User: My target is PhoB, the phosphate regulon response regulator from Chitinophaga: MEKTILIIERNTETVFFYRKLLPEHGYAIEHVSSDSQLLKYDFHIPDLFIINSRFLTLNECEICQHLKNGPLTKDVPVIIISGTRNMDVMAKQCGATALVEKPFTSANLLAVIKRCLGETGGQL

My starting design is an antibody Fv: VH: QVQLVQSGAEVKKPGSSVKVSCKASGYTFTDNNMNWVRQAPGQGLEYLGIIMSWAGFDNYNEKFKGRVTITADKSTSTAYMELSSLRSEDTAVYYCARGRGDDSDNDPSFAVWGQGTMVTVSS VL: DVVMTQSPLSLPVTLGQPASISCRSSQSLLESNGETYLYWFQQRPGQSPRRLIYQVSNRDSGVPDRFSGSGSGTDFTLKISRVEAEDVGVYYCMQFQDLIYTFGQGTKLEIK

Backbone model:
């Protein structure tokens, strides 16, 4: 069964990077680019969330916490992509499953995705 | 202030290569994409390609695939566009344009442009 | 590849009068997520292009409210409600699909 990954990102160019990368590796992709859509849980529940950037009114941690507060989303693994060094402590406090630091390689990102999708229960 | 400052004008012979630089300031370079566009004299705008240095990803307009290479150096916050096997029809102003800003813009694509670099190809 | 066709290519306008520029794509720009990646740019003589409108109708910060964008599917319009002398230049639409940006030919706006 094909796993679905939902990208949380405002930048249309960045969403298309994931649209190029992820299907080539057997993943379905959806995205949320709107604070309203996110806050209302107006999306299909994926197998994995990737938080690629903050929104205007919500930082990455607040987005992660919002997902962890949703009854249908709370158990879905969350990856935070960060360009800010020393986000490891913040990612743990936010309930993120993993953090990927920018810049990254496609291989590194795909390895983290595979781990989070439950190959062994994903301790990081 | 977000700024994109490009290298100076160049005069090149047919068959050679040109490498244009675009130095970014006022934002975190590695969090952002960089696009390249050209404009021949008296002509419209033509897209060349993109670098997403934060993901090690580049993509090109098929018209230029094989002749254009877009790279970035994060230590200097500088993107580069190299065009090889130059012809007279490659005479143009070459622009870099940013895909993401520090402002509240929900879609940062092409919100900030460099000043342009004139490349003249003549024998 | 998506072809973007602007009309008119030349637009002489009397100061204070409205102007309208059409942009048509060879295929629908409506994405499966309900979004449309259609942009408008102004290029004043001797300057770099400046973005005016993103995603059909969203005006950039600092762009006067006399500029507005509209449209859907394959048909898009940039309107200037009252043309001012500083509006002289070339206007481009641009689309984004499949990691490729495509520009229209440009519309040269001039004051009569």
């Amino acid at each position: 069964m094909e796993k679905t990954i939902l990208i949380i990102e405002r930048n249309t160019e960045t969403v298309f990077f994931y649209r190029k990368l992820l299907p080539e590796h057997g993943y379905a992709i959806e995205h949320v680019s709107s604070d309203s859509q996110l806050l209302k849980y107006d999306f299909h529940i994926p197998d994995l969330f990737i938080i690629n950037s903050r929104f205007l009114t919500l930082n990455e941690c607040e987005i992660c916490q919002h997902l962890k507060n949703g009854p249908l989303t709370k158990d879905v693994p969350v990856i935070i992509i960060s360009g800010t060094r020393n986000m490891d402590v913040m990612a743990k406090q936010c309930g993120a499953t993993a953090l990927v630091e920018k810049p990254f390689t496609s291989a590194n990102l795909l390895a983290v995705i595979k781990r989070c999708l439950g190959e062994t229960g994903g301790q990081l | 202030q977000v700024q994109l400052v490009q290298s100076g004008a160049e005069v090149k012979k047919p068959g050679s290569s040109v490498k244009v630089s675009c130095k970014a300031s006022g934002y975190t370079f590695t969090d952002n994409n960089m696009n390249w566009v050209r404009q021949a004299p008296g002509q419209g705008l033509e897209y060349l390609g993109i670098i997403m240095s934060w993901a090690g990803f580049d993509n090109y307009n098929e018209k230029f695939k094989g002749r254009v290479t877009i790279t970035a150096d994060k230590s200097t916050s500088t993107a580069y566009m190299e065009l090889s096997s130059l012809r007279s029809e490659d005479t143009a102003v070459y622009y870099c344009a940013r895909g993401r800003g520090d402002d509240s813009d929900n879609d940062p694509s092409f919100a900030v442009w460099g000043q342009g670099t004139m490349v003249t190809v003549s024998s | 590849d998506v072809v973007m066709t602007q009309s008119p290519l030349s637009l002489p306008v009397t100061l204070g009068q409205p102007a309208s520029i059409s942009c048509r794509s060879s295929q629908s720009l409506l994405e499966s997520n309900g979004e449309t990646y259609l942009y408008w740019f102004q290029q004043r003589p001797g300057q770099s292009p400046r973005r005016l409108i993103y995603q059909v109708s969203n005006r950039d910060s600092g762009v006067p409210d006399r500029f507005s964008g509209s449209g859907s599917g394959t048909d898009f319009t940039l309107k200037i409600s009252r043309v001012e002398a500083e509006d002289v230049g070339v206007y481009y639409c641009m689309q984004f699909q499949d990691l490729i940006y495509t520009f229209g030919q440009g519309t040269k706006l001039e004051i009569k």

How does it sit on the target?

Reply: Structures and outcomes here are computed predictions of interface quality, not measurements. Numbering is sequential along each chain, and residues without a heavy-chain or light-chain label belong to the target.

The antibody straddles a target helix, whose E13 takes hydrogen bonds from heavy-chain N33, N35 and S109 and light-chain Y101. Heavy-chain M52, W54, A55 and F57 gather around the target's F17, while light-chain F96 and L99 cover its F16. The third heavy-chain loop runs past R10 and N11.

User: The first round makes heavy-chain D to S at position 31 and S to I at 109, plus light-chain N to D at 33. The old residues respectively pair with K102, hydrogen-bond to E13 and hydrogen-bond to H31. Which binds more strongly, variant or start?

Reply: The variant is predicted stronger and becomes the running best. Those polar links go, but heavy-chain I109 rests against E13, and light-chain D33 lies on H31 and forms a salt bridge with R19. The new charge pair may help, though no edit is tested alone.

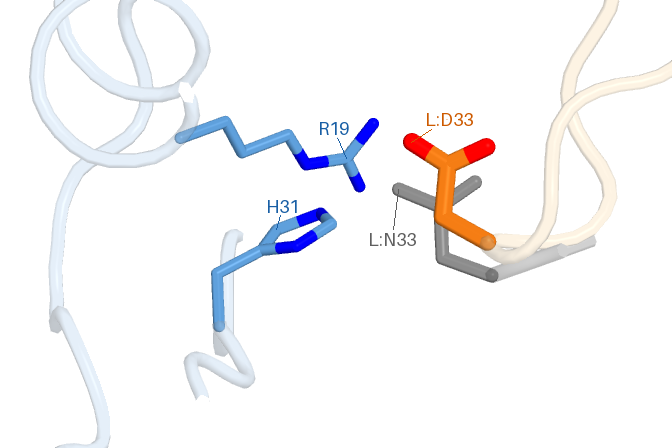
Light-chain N to D at 33 beside R19 and H31, with the old side chain gray, the new orange and target residues blue. Here and below, any dashes link polar atoms that lie close in one sampled model; the text counts only contacts that most of the models share.

User: Next come heavy-chain W to Q at position 54 and A to T at 55. Both old residues touch F17 and F104; the tryptophan also meets T14 and K102 and bonds backbone to backbone with F104. Is this a worse binder?

Reply: Yes, it is predicted to bind far worse. The pose shifts: threonine keeps alanine's partners, but glutamine retains only K102. A flexible amide probably cannot replace a broad ring on this aromatic patch.

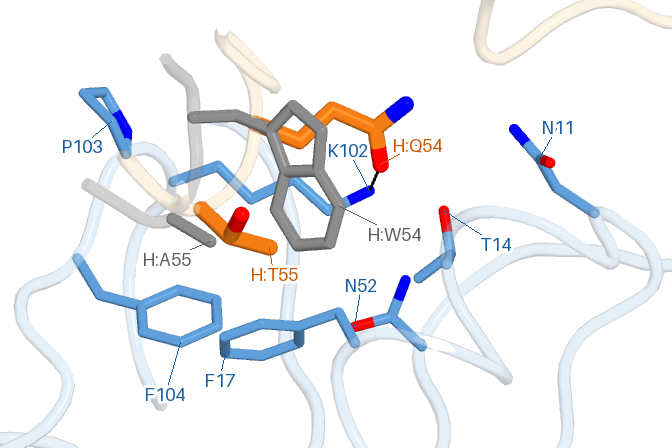
Heavy-chain W to Q at 54 and A to T at 55, near T14, F17, K102 and F104.

User: Take heavy-chain D to N at position 105, which grazes R10, with light-chain Y to F at 37, against T12 and F16, and Y to W at 101, bonded to E13. Is binding enhanced?

Reply: No, predicted binding is greatly diminished. Heavy-chain N105 reaches L56 and light-chain W101 still bonds to E13, but light-chain F37 loses F16. These modest changes don't explain so large a drop.

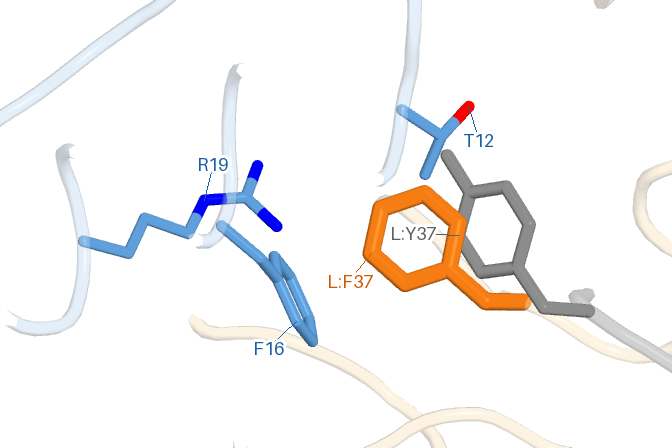
Light-chain Y to F at 37, with T12, F16 and R19.

User: What would you expect from heavy-chain I to Y at position 50 and F to M at 57, plus light-chain L to F at 99? The isoleucine touches E13, the phenylalanine F17 and K20, the leucine E13 and F16.

Reply: I would expect much weaker binding. No reliable placement emerges, so the new contacts are unknown. Larger rings may crowd the helix.

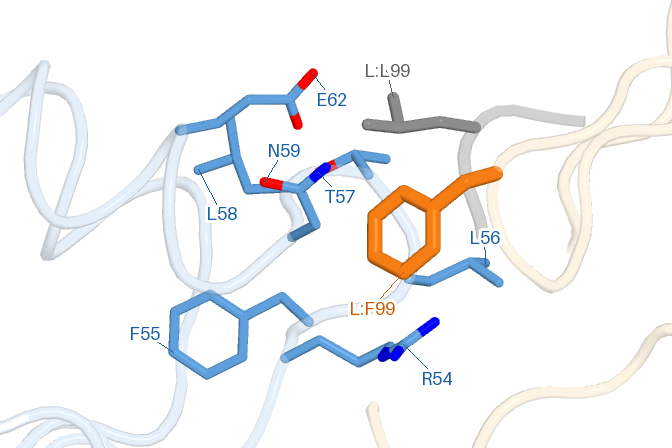
Light-chain L to F at 99, with the old binder laid onto the new pose, near the target's R54, F55 and L56.

User: Now heavy-chain P to G at position 108 and I to A at 109 remove side chains lying on N11 and E13. Light-chain L to M at 99 replaces one on E13 and F16. What happens to the complex?

Reply: It is predicted to weaken. Glycine lets go of N11, alanine only brushes E13, and methionine lies on F16 and K20. Lost packing and a looser loop are plausible causes.

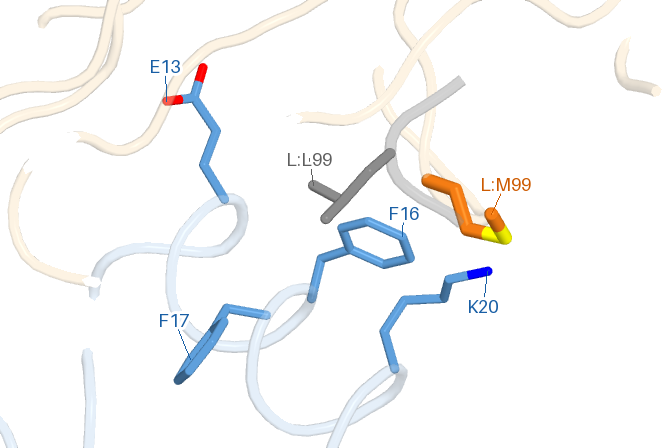
Light-chain L to M at 99, with E13, F16, F17 and K20.

User: Consider heavy-chain I to M at position 50, S to P at 53 and D to G at 105. The first sits against E13; the others skim P103 and R10. How does this rank against the running best?

Reply: The running best is predicted stronger. The edited positions keep their contacts, but heavy-chain N106 loses a hydrogen bond to R10. The contacts offer no clear cause.

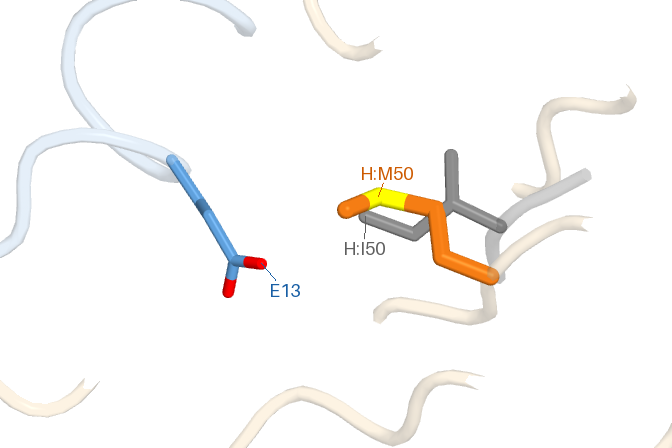
Heavy-chain I to M at 50, beside E13.

User: This round has heavy-chain W to E at position 54, on the F17 and F104 patch, and D to Y at 103, bonded to R10 and paired with R54. It adds light-chain S to Y at 32, which grazes R19. Does it bind worse?

Reply: Yes, far worse in the prediction, with no trustworthy pose to inspect. As with glutamine, losing the tryptophan ring is a likely contributor, though neither round isolates it.

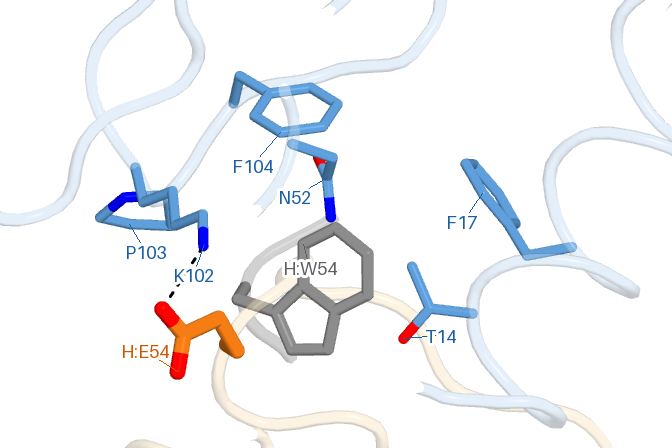
Heavy-chain W to E at 54, near T14, F17, K102 and F104.

User: Do heavy-chain G to P at position 99 and F to M at 110 enhance binding? Neither old residue holds a lasting target contact.

Reply: Yes, predicted binding is enhanced, and both edits carry forward. The new residues only brush E13, proline also skimming N11. Elsewhere, heavy-chain D107 gains a hydrogen bond to T12, light-chain L99 meets K20 and light-chain Y101 settles against E13. This suggests an indirect benefit through loop shape.

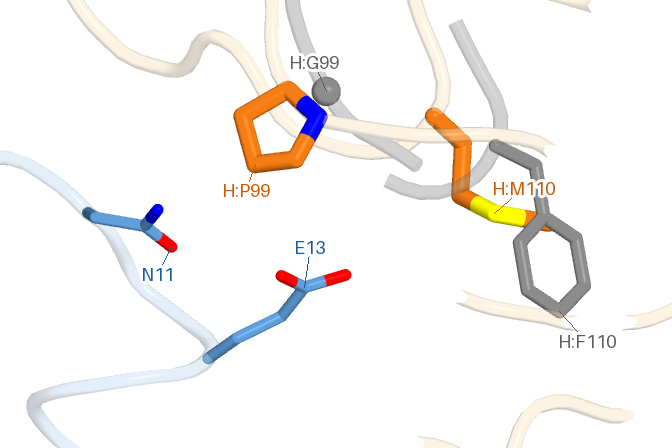
Heavy-chain G to P at 99 and F to M at 110, with N11 and E13.

User: What should I expect from heavy-chain F to S at position 29 and G to D at 56, with light-chain E to Y at 35? The glycine grazes F104; the others have no stable target partner.

Reply: Probably nothing: computed binding is about the same, and the running best stays. Light-chain Y35 gains a hydrogen bond to Q37, which may be worth little or be offset by the other edits.

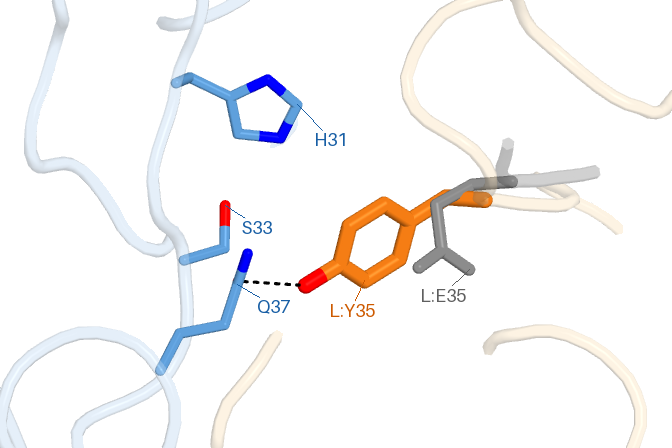
Light-chain E to Y at 35, with the target's H31, S33 and Q37.

User: Next is heavy-chain I to L at position 109, against E13, with light-chain Y to P at 39, skimming T12, and Y to I at 101, bonded to E13. What does that do to the complex?

Reply: It weakens the modelled complex greatly. Leucine still meets E13, but both light-chain positions lose contact. The E13 carboxylate probably misses the tyrosine hydroxyl, and proline may distort the antibody's backbone.

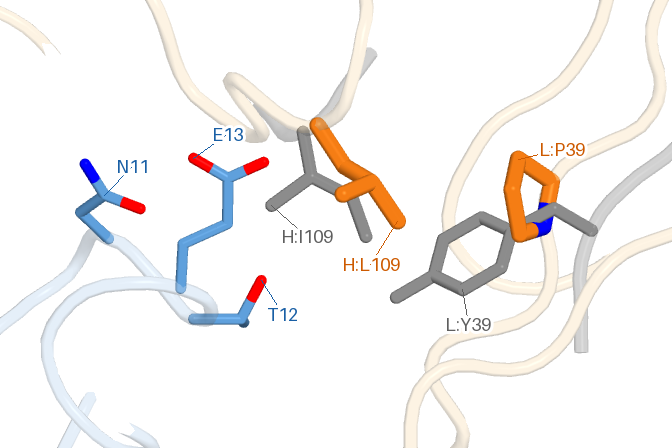
Heavy-chain I to L at 109 and light-chain Y to P at 39, with N11, T12 and E13.

User: Rank heavy-chain S to D at position 31, plus light-chain E to Y at 35 and D to A at 60, against the running best. None of the old residues consistently touches the target.

Reply: The variant is predicted stronger and becomes the running best. Heavy-chain D31 regains its K102 salt bridge despite the like-charged E9 nearby. Light-chain Y35 lies on H31 and bonds to Q37, while light-chain A60 stays clear. The tyrosine brought no net gain with its earlier companions, so the credit is uncertain.

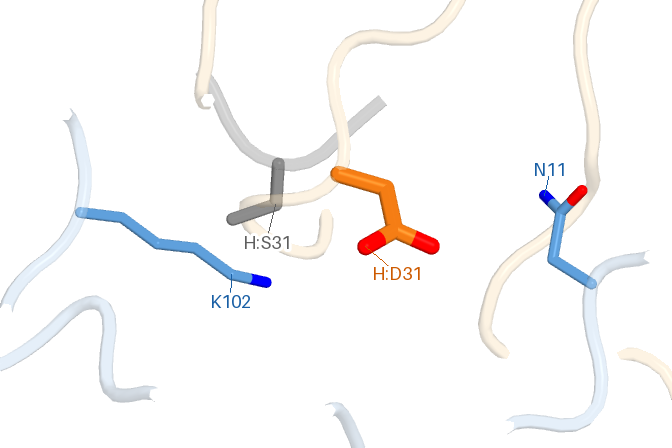
Heavy-chain S to D at 31, with N11 and K102.

User: Is binding worse after heavy-chain D to Y at position 103, whose backbone bonds to R10, and light-chain Y to N at 39, which skims T12?

Reply: No, it is predicted about the same, and neither edit is kept. The new tyrosine spreads over R10, R54 and L56, while the asparagine has no target partner. Added packing at this edge may merely balance what is lost.

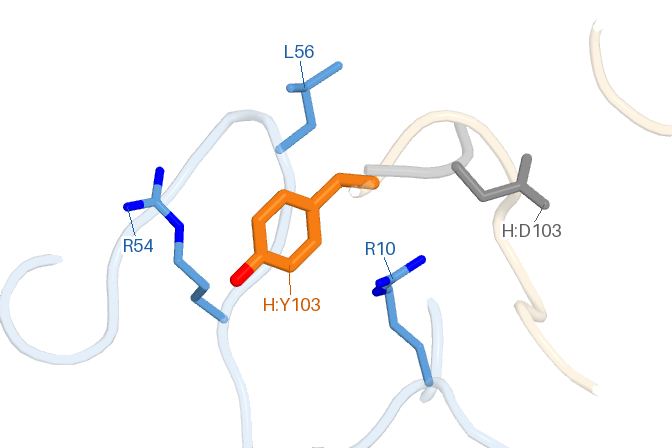
Heavy-chain D to Y at 103, with R10, R54 and L56.

User: Take heavy-chain F to H at position 57, on F17 and K20, and light-chain Y to R at 101, bonded to E13. Is binding enhanced?

Reply: No, computed binding is diminished. Arginine forms a salt bridge with E13, but histidine keeps only F17, and light-chain L99 also loses K20. The charge pair apparently fails to repay the lost packing.

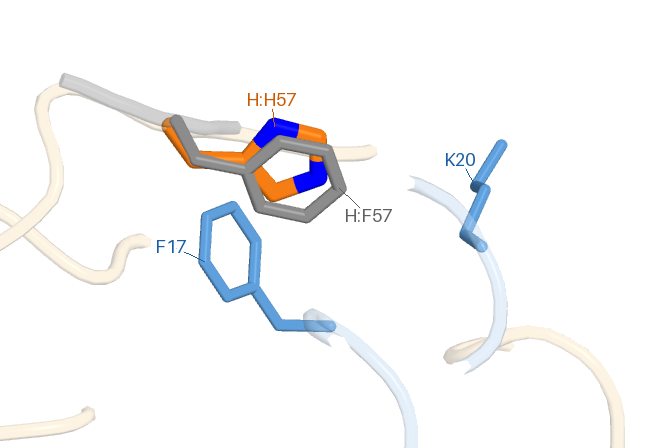
Heavy-chain F to H at 57, with F17 and K20.

User: What would you expect of light-chain E to T at position 31, Y to N at 37 and L to I at 99? All touch F16, and respectively also R19, T12 and K20.

Reply: Weaker binding is expected. Threonine loses F16 and the R19 salt bridge, asparagine scarcely reaches its partners, and isoleucine keeps only F16. This side of the helix is probably left too exposed.

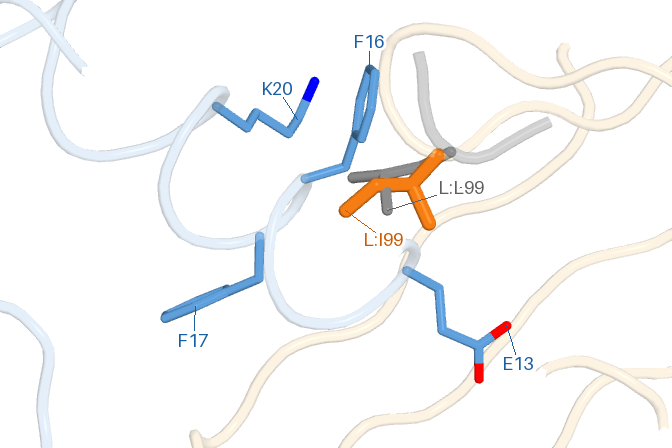
Light-chain L to I at 99, with E13, F16, F17 and K20.

User: What do heavy-chain F to Y at position 29, grazing R54, and N to R at 33, hydrogen-bonded to E13 and T14, do to the complex?

Reply: Nothing notable is predicted, so the running best stands. Tyrosine makes no lasting contact; arginine bonds to N11 and T14 and pairs with E13, seemingly an even trade of polar contacts.

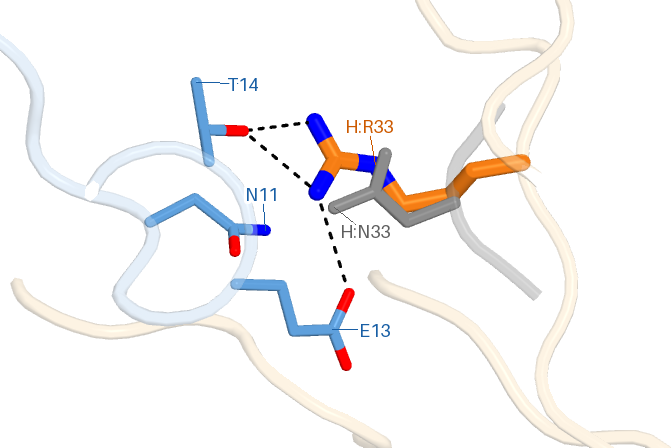
Heavy-chain N to R at 33, with N11, E13 and T14.

User: Consider heavy-chain D to E at position 105, whose backbone bonds to R10, and light-chain Y to F at both 39, skimming T12, and 101, bonded to E13. Which is stronger, this or the running best?

Reply: The running best, by prediction. The R10 backbone bond survives and light-chain F39 loses touch with T12. Light-chain F101 still rests on E13 but cannot hydrogen-bond to it, suggesting that the hydroxyl matters.

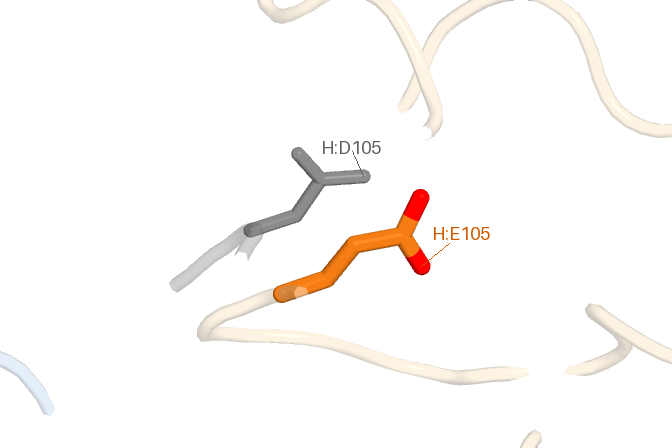
Heavy-chain D to E at 105, with no target residue close enough to draw.

User: Which design comes out best overall?

Reply: The round eleven design, predicted to bind far better than the start. It carries heavy-chain P99, I109 and M110 and light-chain D33, Y35 and A60, with heavy-chain D31 restored: VH: QVQLVQSGAEVKKPGSSVKVSCKASGYTFTDNNMNWVRQAPGQGLEYLGIIMSWAGFDNYNEKFKGRVTITADKSTSTAYMELSSLRSEDTAVYYCARPRGDDSDNDPIMAVWGQGTMVTVSS VL: DVVMTQSPLSLPVTLGQPASISCRSSQSLLESDGYTYLYWFQQRPGQSPRRLIYQVSNRASGVPDRFSGSGSGTDFTLKISRVEAEDVGVYYCMQFQDLIYTFGQGTKLEIK

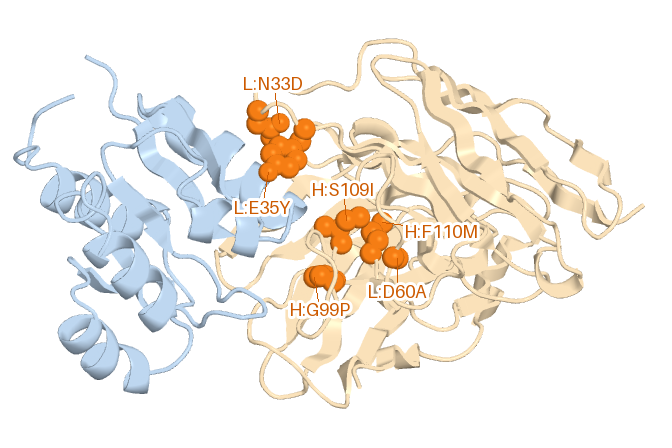
The final complex, target pale blue and binder pale orange, with side chains that differ from the start as orange spheres.

User: What does this target want from a binder?

Reply: Since the edits come in groups, individual preferences are inferences. The predictions favor hydrogen-bond donors around E13, from heavy-chain N33 and N35 and light-chain Y101, with hydrophobic support from heavy-chain I50 and I109. They favor aromatic or hydrophobic cover for the target's phenylalanines: heavy-chain W54 on F17 and F104, heavy-chain F57 on F17, and light-chain Y37, F96 and L99 on F16.

At the rim, they favor acids facing bases, with light-chain E31 and D33 toward R19 and heavy-chain D31 toward K102. Prolines at heavy-chain 99 and 108 suit the loop whose backbone holds R10. They disfavor replacing the central rings with polar side chains, adding bulk against the helix and removing the hydroxyl of light-chain Y101.